User: What surface does this 70-residue minibinder cover on its target, a MerR family transcriptional regulator from the Terrabacteria group?

Target: MNYTIGQLSEMMNISTYTLRYYEKEGLLPFVKRNSNGIRVFDESDFEFLHVIHCLKKTGMSIKEIRTFIDWTKEGDASIQKRHDMFLERKREVDKQIAELELYRECIEFKCGYYQKALEAGSEDVHRNSDGPESKMPLGNLTKFNNRRNP

Starting binder: PSLAELIEMLEDELEIARFFRREIARLERKVAREGGPGAPPQSLRDLAESRSNLRDVSAQAGRTTAAIMS

Predicted starting complex, target first:
Amino acid sequence: MNYTIGQLSEMMNISTYTLRYYEKEGLLPFVKRNSNGIRVFDESDFEFLHVIHCLKKTGMSIKEIRTFIDWTKEGDASIQKRHDMFLERKREVDKQIAELELYRECIEFKCGYYQKALEAGSEDVHRNSDGPESKMPLGNLTKFNNRRNP
Amino acid sequence: PSLAELIEMLEDELEIARFFRREIARLERKVAREGGPGAPPQSLRDLAESRSNLRDVSAQAGRTTAAIMS
Repeated sequence: MNYTIGQLSEMMNISTYTLRYYEKEGLLPFVKRNSNGIRVFDESDFEFLHVIHCLKKTGMSIKEIRTFIDWTKEGDASIQKRHDMFLERKREVDKQIAELELYRECIEFKCGYYQKALEAGSEDVHRNSDGPESKMPLGNLTKFNNRRNP
Repeated sequence: PSLAELIEMLEDELEIARFFRREIARLERKVAREGGPGAPPQSLRDLAESRSNLRDVSAQAGRTTAAIMS
């Protein structure tokens, strides 16, 4: 099945100007043209583009992504380099997720706080309580003696 | 979207806009060397496409800027 750049844009929710930028920067080496000179894509291109887009959105520079693409052309000789790159990318993404999980714990506390207040008809239910539904849990941040600065 | 998300979106949009401004400048020089209006159709289409992409990303950056300022 052959798709146009406009169809690719709709299917992947990536703007056409972003896709053109990627192509011009050499990130889409698989782009073909039909007999009318129109850019065409197939289904295997979707998976490769998804990887490229994920790398860009998680903070890789255009130059770094081009290096990855060059490695794919080397075949098995570059497997270690490509694996190491994704491990590093995973570490960076895992740091972002861990930070968001800490923020989510704060939000979840407030969700429970207001749920109990709604059930009671007032925030006064929390006035004389020291329980976990009335006090924000800061213990997780203090249980790591020497890990605050890893 | 949060303010931080809007700022990140704007940074991406400006990066893309800067790229297409450079491309348009290169293509304008190329078209001029090739005969201007008589340049090869592919060169004229490439220039028109880059101009269209710049217009689109610039309009989006304007909307993102307006959202940040509101």

Expert: It covers a mostly helical patch where the target's Y17, T18 and Y21 are bordered by charged side chains, mainly positive ones such as R20, K24, R39, K56 and K57. The binder's first helix lies across Y21, and its second runs past Y17 and R20. Every structure and outcome here is computed, so better and worse describe the predicted quality of the interface, with no experiment behind them. Each step mutates the working design, the best one so far.

User: What does V to Y at position 57 do?

Expert: It ranks worse, so the start remains the working design. The binder's V57, on the second helix, rests against the target's Y17. A tyrosine may be too bulky there, though the variant cannot be placed reliably enough to tell.

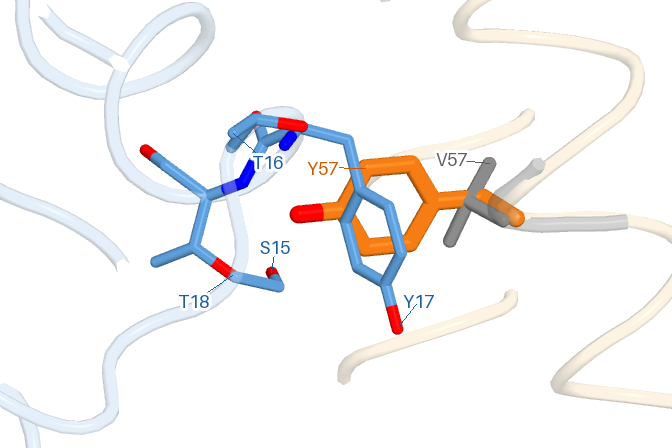
V to Y at position 57 is overlaid on the earlier pose, with the old side chain gray, the new one orange and target residues, including Y17 and T18, blue. In every panel, a dashed line is a polar contact in that particular model; the text counts only contacts that most of the models share.

User: And D to F at position 12 with E to K at position 15?

Expert: The predicted effect is positive, and both mutations enter the working design. On the first helix, D12 forms a salt bridge with the target's K57, whereas F12 nestles among its T18, Y21, Y22 and K56. K15 still touches the target's Y21 but lacks E15's hydrogen bond to it and salt bridge to K56. Elsewhere, the binder's F19 and N53 lose contact with the target's E25 and R20, respectively, and its R26 comes near the like-charged K24. Burying a ring may outweigh these costs, but this step does not separate the mutations.

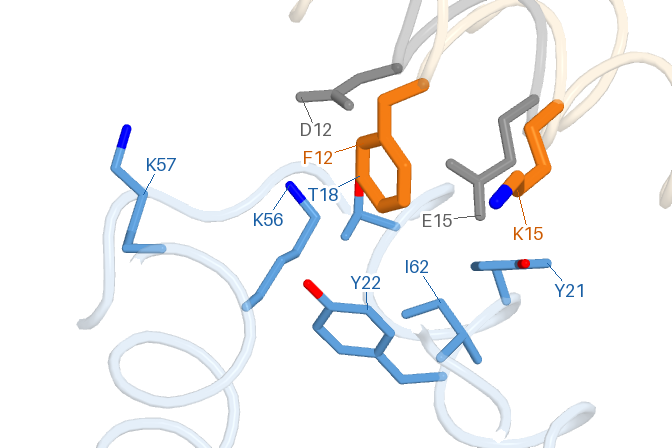
D to F at position 12 and E to K at position 15 appear with the target's Y21, Y22, K56 and K57.

User: How about E to R at position 49 with D to Y at position 56?

Expert: The pair ranks far worse and is dropped. On the second helix, E49 forms salt bridges with the target's R20 and R39, and D56 touches its Y17. The new contacts are uncertain, but an arginine facing arginines is a plausible source of repulsion.

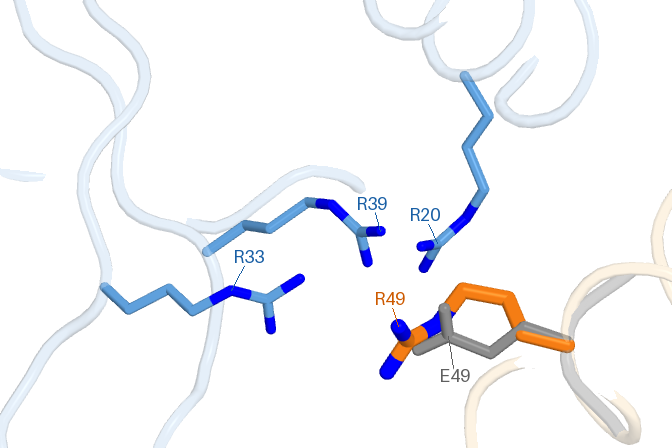
E to R at position 49 is overlaid on the earlier pose by the target's R20, R33 and R39.

User: What about I to M at position 16?

Expert: It is expected to hurt badly, so I16 stays. This first-helix residue fits against the target's Y17, T18 and Y21. Methionine yields no dependable structure; it is also hydrophobic, so isoleucine's branched shape may be what matters.

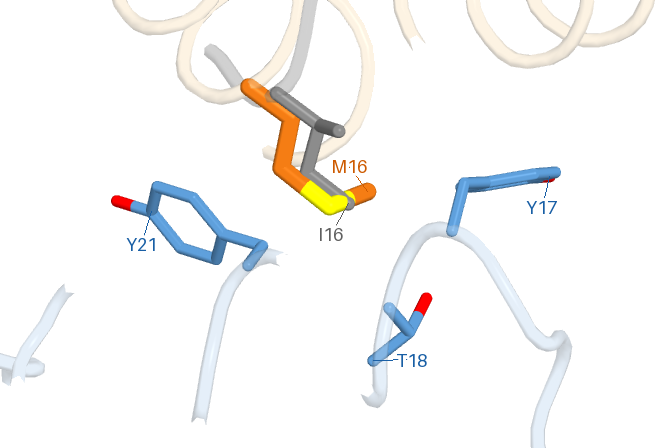
I to M at position 16 is shown with the target's Y17, T18 and Y21.

User: N to R at position 53?

Expert: This is predicted to bind far worse and is set aside. N53, on the second helix, touches the target's Y17 and lies near its R20. A long, positive side chain could crowd one or repel the other, though the variant's placement is unresolved.

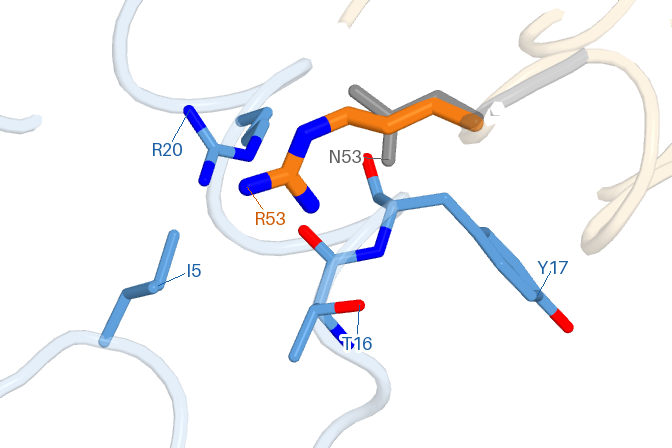
N to R at position 53 is superimposed on the earlier pose near the target's Y17 and R20.

User: What happens with F to Y at position 19 and Q to M at position 60?

Expert: The predicted effect is strongly negative, and neither is kept. The binder's F19 lies against the target's Y21 and K24, while Q60 only grazes its Y17. That makes the added hydroxyl a suspect, but with paired mutations and no trustworthy structure, the cause stays open.

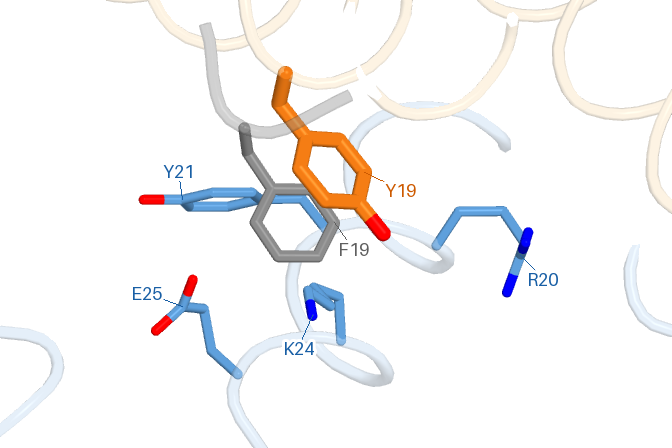
F to Y at position 19 appears beside the target's Y21, K24 and E25.

User: And F to E at position 12 with K to V at position 15?

Expert: The predicted effect is about neutral, so the working design stands. E12 trades the ring's packing for a hydrogen bond to the target's Y22 and a salt bridge to its K56. V15 hardly reaches the target's Y21, and the binder's R26 is no longer close to K24. Polar bonds seem able to stand in for aromatic packing here, at least alongside V15.

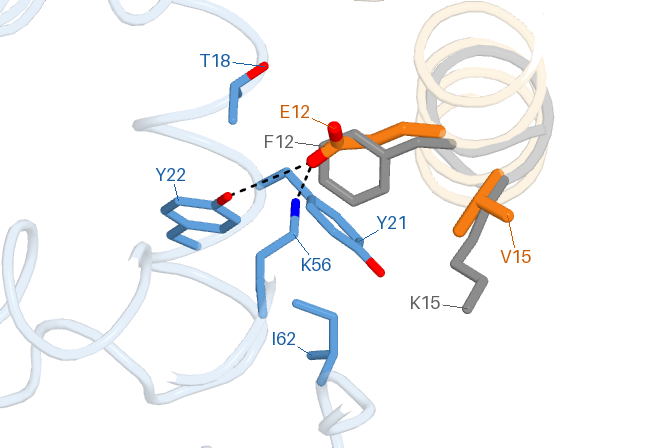
F to E at position 12 and K to V at position 15 are drawn with the target's Y21, Y22 and K56.

User: What about F to N at position 12 alone?

Expert: It ranks worse, and F12 stays. Of the target residues around the ring, N12 only brushes K56, and the binder's K15 loses contact with Y21. Small, neutral asparagine apparently offers neither phenylalanine's packing nor glutamate's charge pairing.

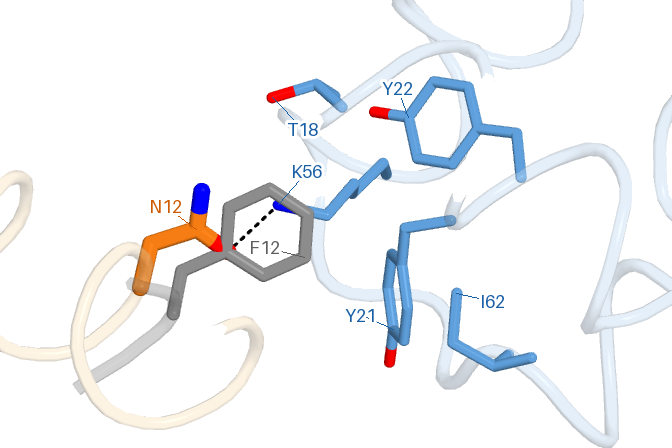
F to N at position 12 is shown among the target's T18, Y21, Y22 and K56.

User: F to I at position 12 with E to S at position 49?

Expert: Together they are expected to hurt greatly and are not carried forward. The binder gives up both the ring beside the target's Y21 and Y22 and the acid paired with its R20 and R39. Either loss could matter, and the replacements cannot be located with confidence.

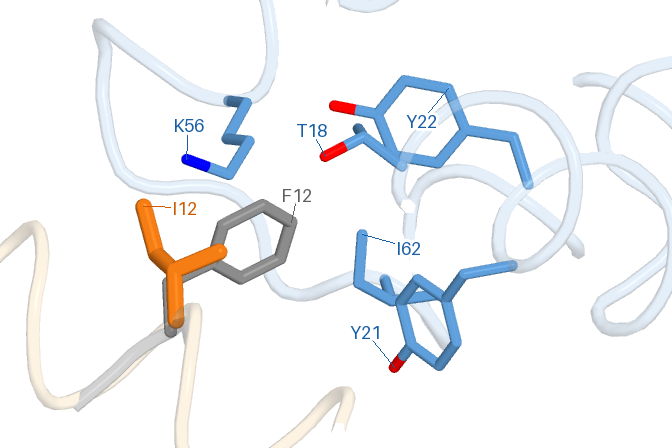
F to I at position 12 is laid over the earlier pose beside the target's Y21, Y22 and K56.

User: How does E to D at position 49 fare with V to F at position 57?

Expert: That step ranks far worse and is discarded. With no reliable model, the reasons are guesses: aspartate keeps E49's charge but may fall short of the target's R20 and R39, while a ring replacing V57 may crowd its Y17.

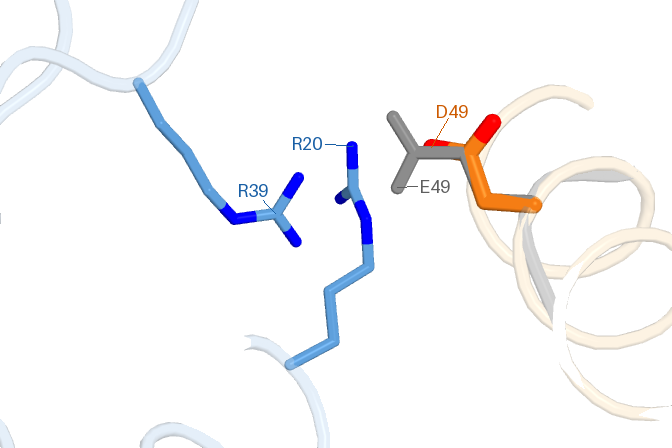
E to D at position 49 is overlaid on the earlier pose with the target's R20 and R39.

User: What does F to R at position 19 do?

Expert: It is predicted to bind worse, so F19 remains. Where the arginine settles is unclear, but it probably cannot reproduce the ring's fit against the target's Y21 and K24, and the lysine may repel it.

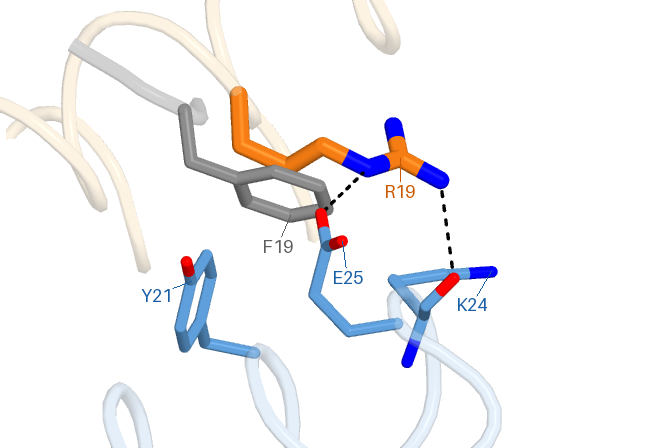
F to R at position 19 is drawn with the target's Y21, K24 and E25.

User: And F to W at position 12 with I to F at position 16?

Expert: The effect is predicted to be sharply negative, leaving the working design unchanged. The binder's F12 and I16 sit a helical turn apart and share the target's T18 and Y21. Enlarging both may overfill that space, although no dependable structure confirms it.

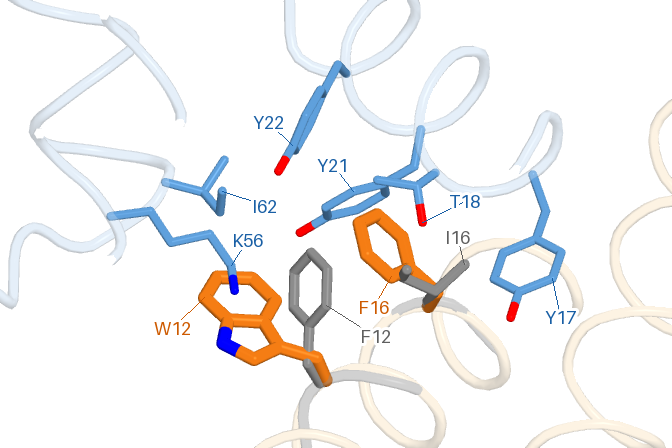
F to W at position 12 and I to F at position 16 are superimposed on the earlier pose by the target's Y17, T18, Y21 and Y22.

User: F to L at position 20?

Expert: It ranks far worse, and F20 is retained. This first-helix ring leans on the target's Y17 and R20. Leucine's arrangement is uncertain, but it lacks the flat aromatic face that suits tyrosine and arginine neighbours, which may explain the drop.

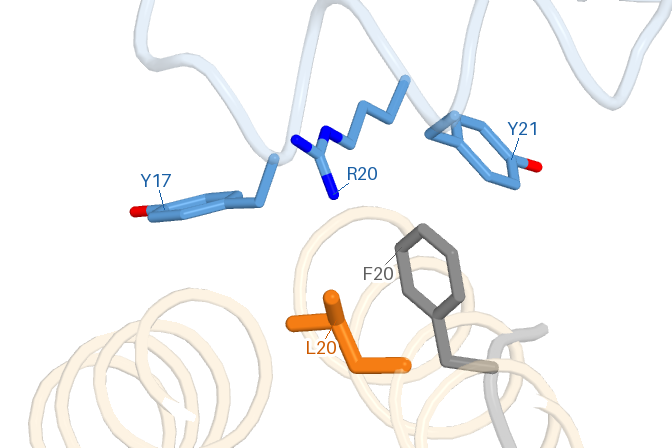
F to L at position 20 appears with the target's Y17, R20 and Y21.

User: What about E to K at position 23?

Expert: This mutation is expected to hurt considerably and is left out. E23, on the first helix, forms a salt bridge with the target's K24. Reversing the charge presumably turns attraction into repulsion, though the resulting complex is too uncertain to read.

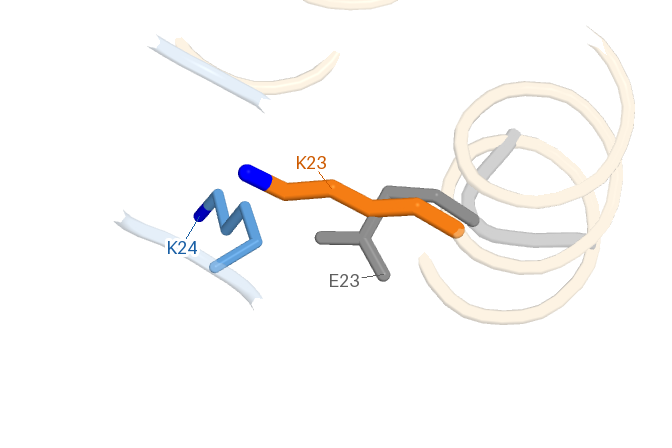
E to K at position 23 is laid over the earlier pose next to the target's K24.

User: And K to E at position 15 with E to D at position 23?

Expert: The pair is predicted to bind far better and joins the working design. Where K15 simply touches the target's Y21, E15 also restores the hydrogen bond. D23 keeps the salt bridge to the target's K24 and presses against that side chain too. Elsewhere, the binder's E8 pairs with the target's K57, while F19 and N53 regain their contacts with its E25 and R20. Replacing a base with an acid plausibly suits this positive surface, but neither mutation can take the credit alone.

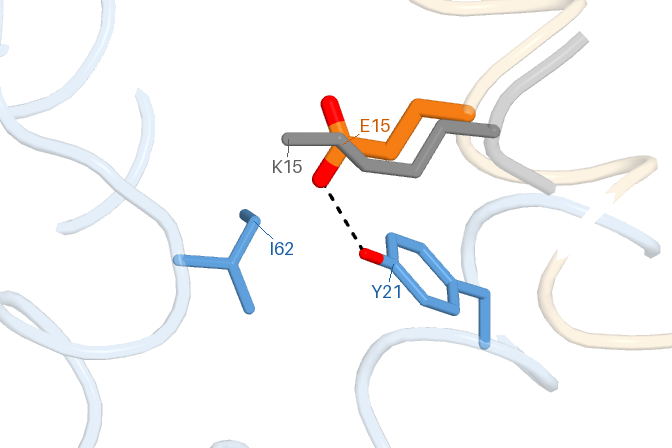
K to E at position 15 is shown with the target's Y21 and I62.

User: How about F to T at position 19 with E to Y at position 49?

Expert: This ranks far worse, so neither is adopted. The new contacts cannot be assigned. Threonine is probably too small to cover the target's Y21, K24 and E25 as F19 does, and tyrosine lacks E49's charge for pairing with R20 and R39.

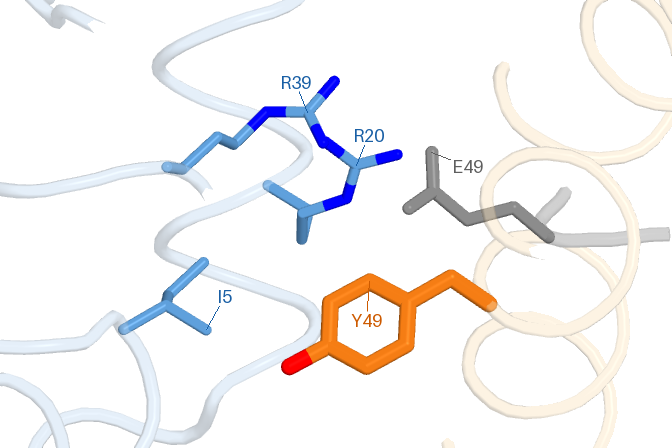
E to Y at position 49 appears near the target's R20 and R39.

User: F to K at position 12 with F to Q at position 19?

Expert: The predicted effect is heavily negative, and both phenylalanines stay. They flank the target's Y21, so polar replacements likely strip away much of the packing around it, and K12 may repel the target's K56. No reliable structure is available to check this.

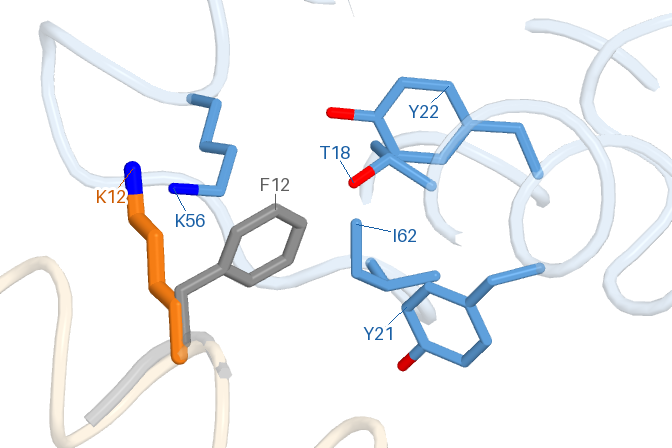
F to K at position 12 is overlaid on the earlier pose among the target's Y21, Y22 and K56.

User: What does N to D at position 53 do?

Expert: It is expected to help and becomes part of the working design. Like N53, D53 rests against the target's Y17 and R20, but it adds a salt bridge to R20. The binder's S50 also gains a hydrogen bond to the target's K24. Aspartate has nearly the same shape as asparagine, so charge is the likely reason, consistent with arginine ranking far worse here.

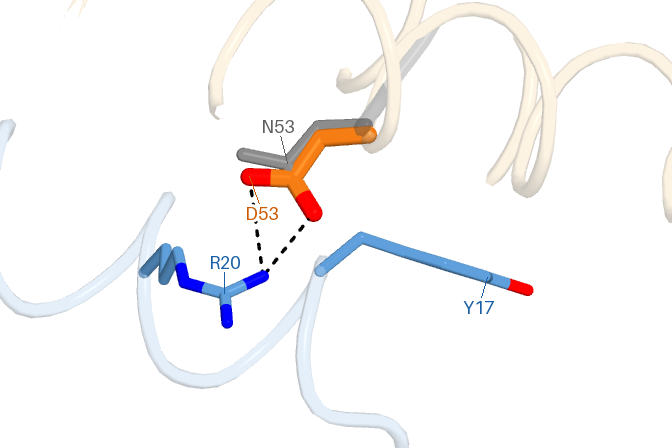
N to D at position 53 is drawn with the target's Y17 and R20.

User: Which design ranks best overall?

Expert: It is this one: PSLAELIEMLEFELEIARFFRRDIARLERKVAREGGPGAPPQSLRDLAESRSDLRDVSAQAGRTTAAIMS

It ranks far better than the start, with a confidently predicted interface. It carries D to F at position 12, E to D at position 23 and N to D at position 53, while position 15 is back to its original E.

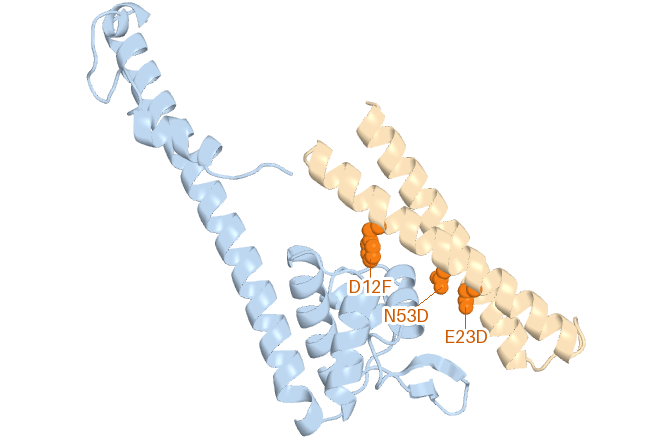
The final complex shows the target in pale blue and the binder in pale orange, with side chains that differ from the start as orange spheres.

User: So what does this target want from a binder?

Expert: The predictions favor a closely fitted hydrophobic centre edged with acids. In the centre, the binder's F12, I16, F19, F20 and V57 cover the patch around the target's Y17, Y21 and Y22. Single mutations support phenylalanine at 19 and 20, isoleucine at 16 and a compact valine at 57. Position 12 has some latitude: phenylalanine outranks asparagine, but E12 with V15 roughly matches F12 with K15.

Around the edge, the favored acids pair with the target's bases: E8 with K57, D23 with K24, D46 with R33, E49 with R20 and R39, and D53 with R20. The binder's E15 and S50 add hydrogen bonds, and D56 touches the target's Y17. The roles of E8, D46 and S50 rest on modelled contacts alone.

The predictions argue against positive side chains at binder positions 19, 23 and 53, and against assuming that one hydrophobic residue can replace another at 16 or 20. Replacing E49 or enlarging positions 12 and 16 together also looks best avoided, though that evidence comes only from paired mutations.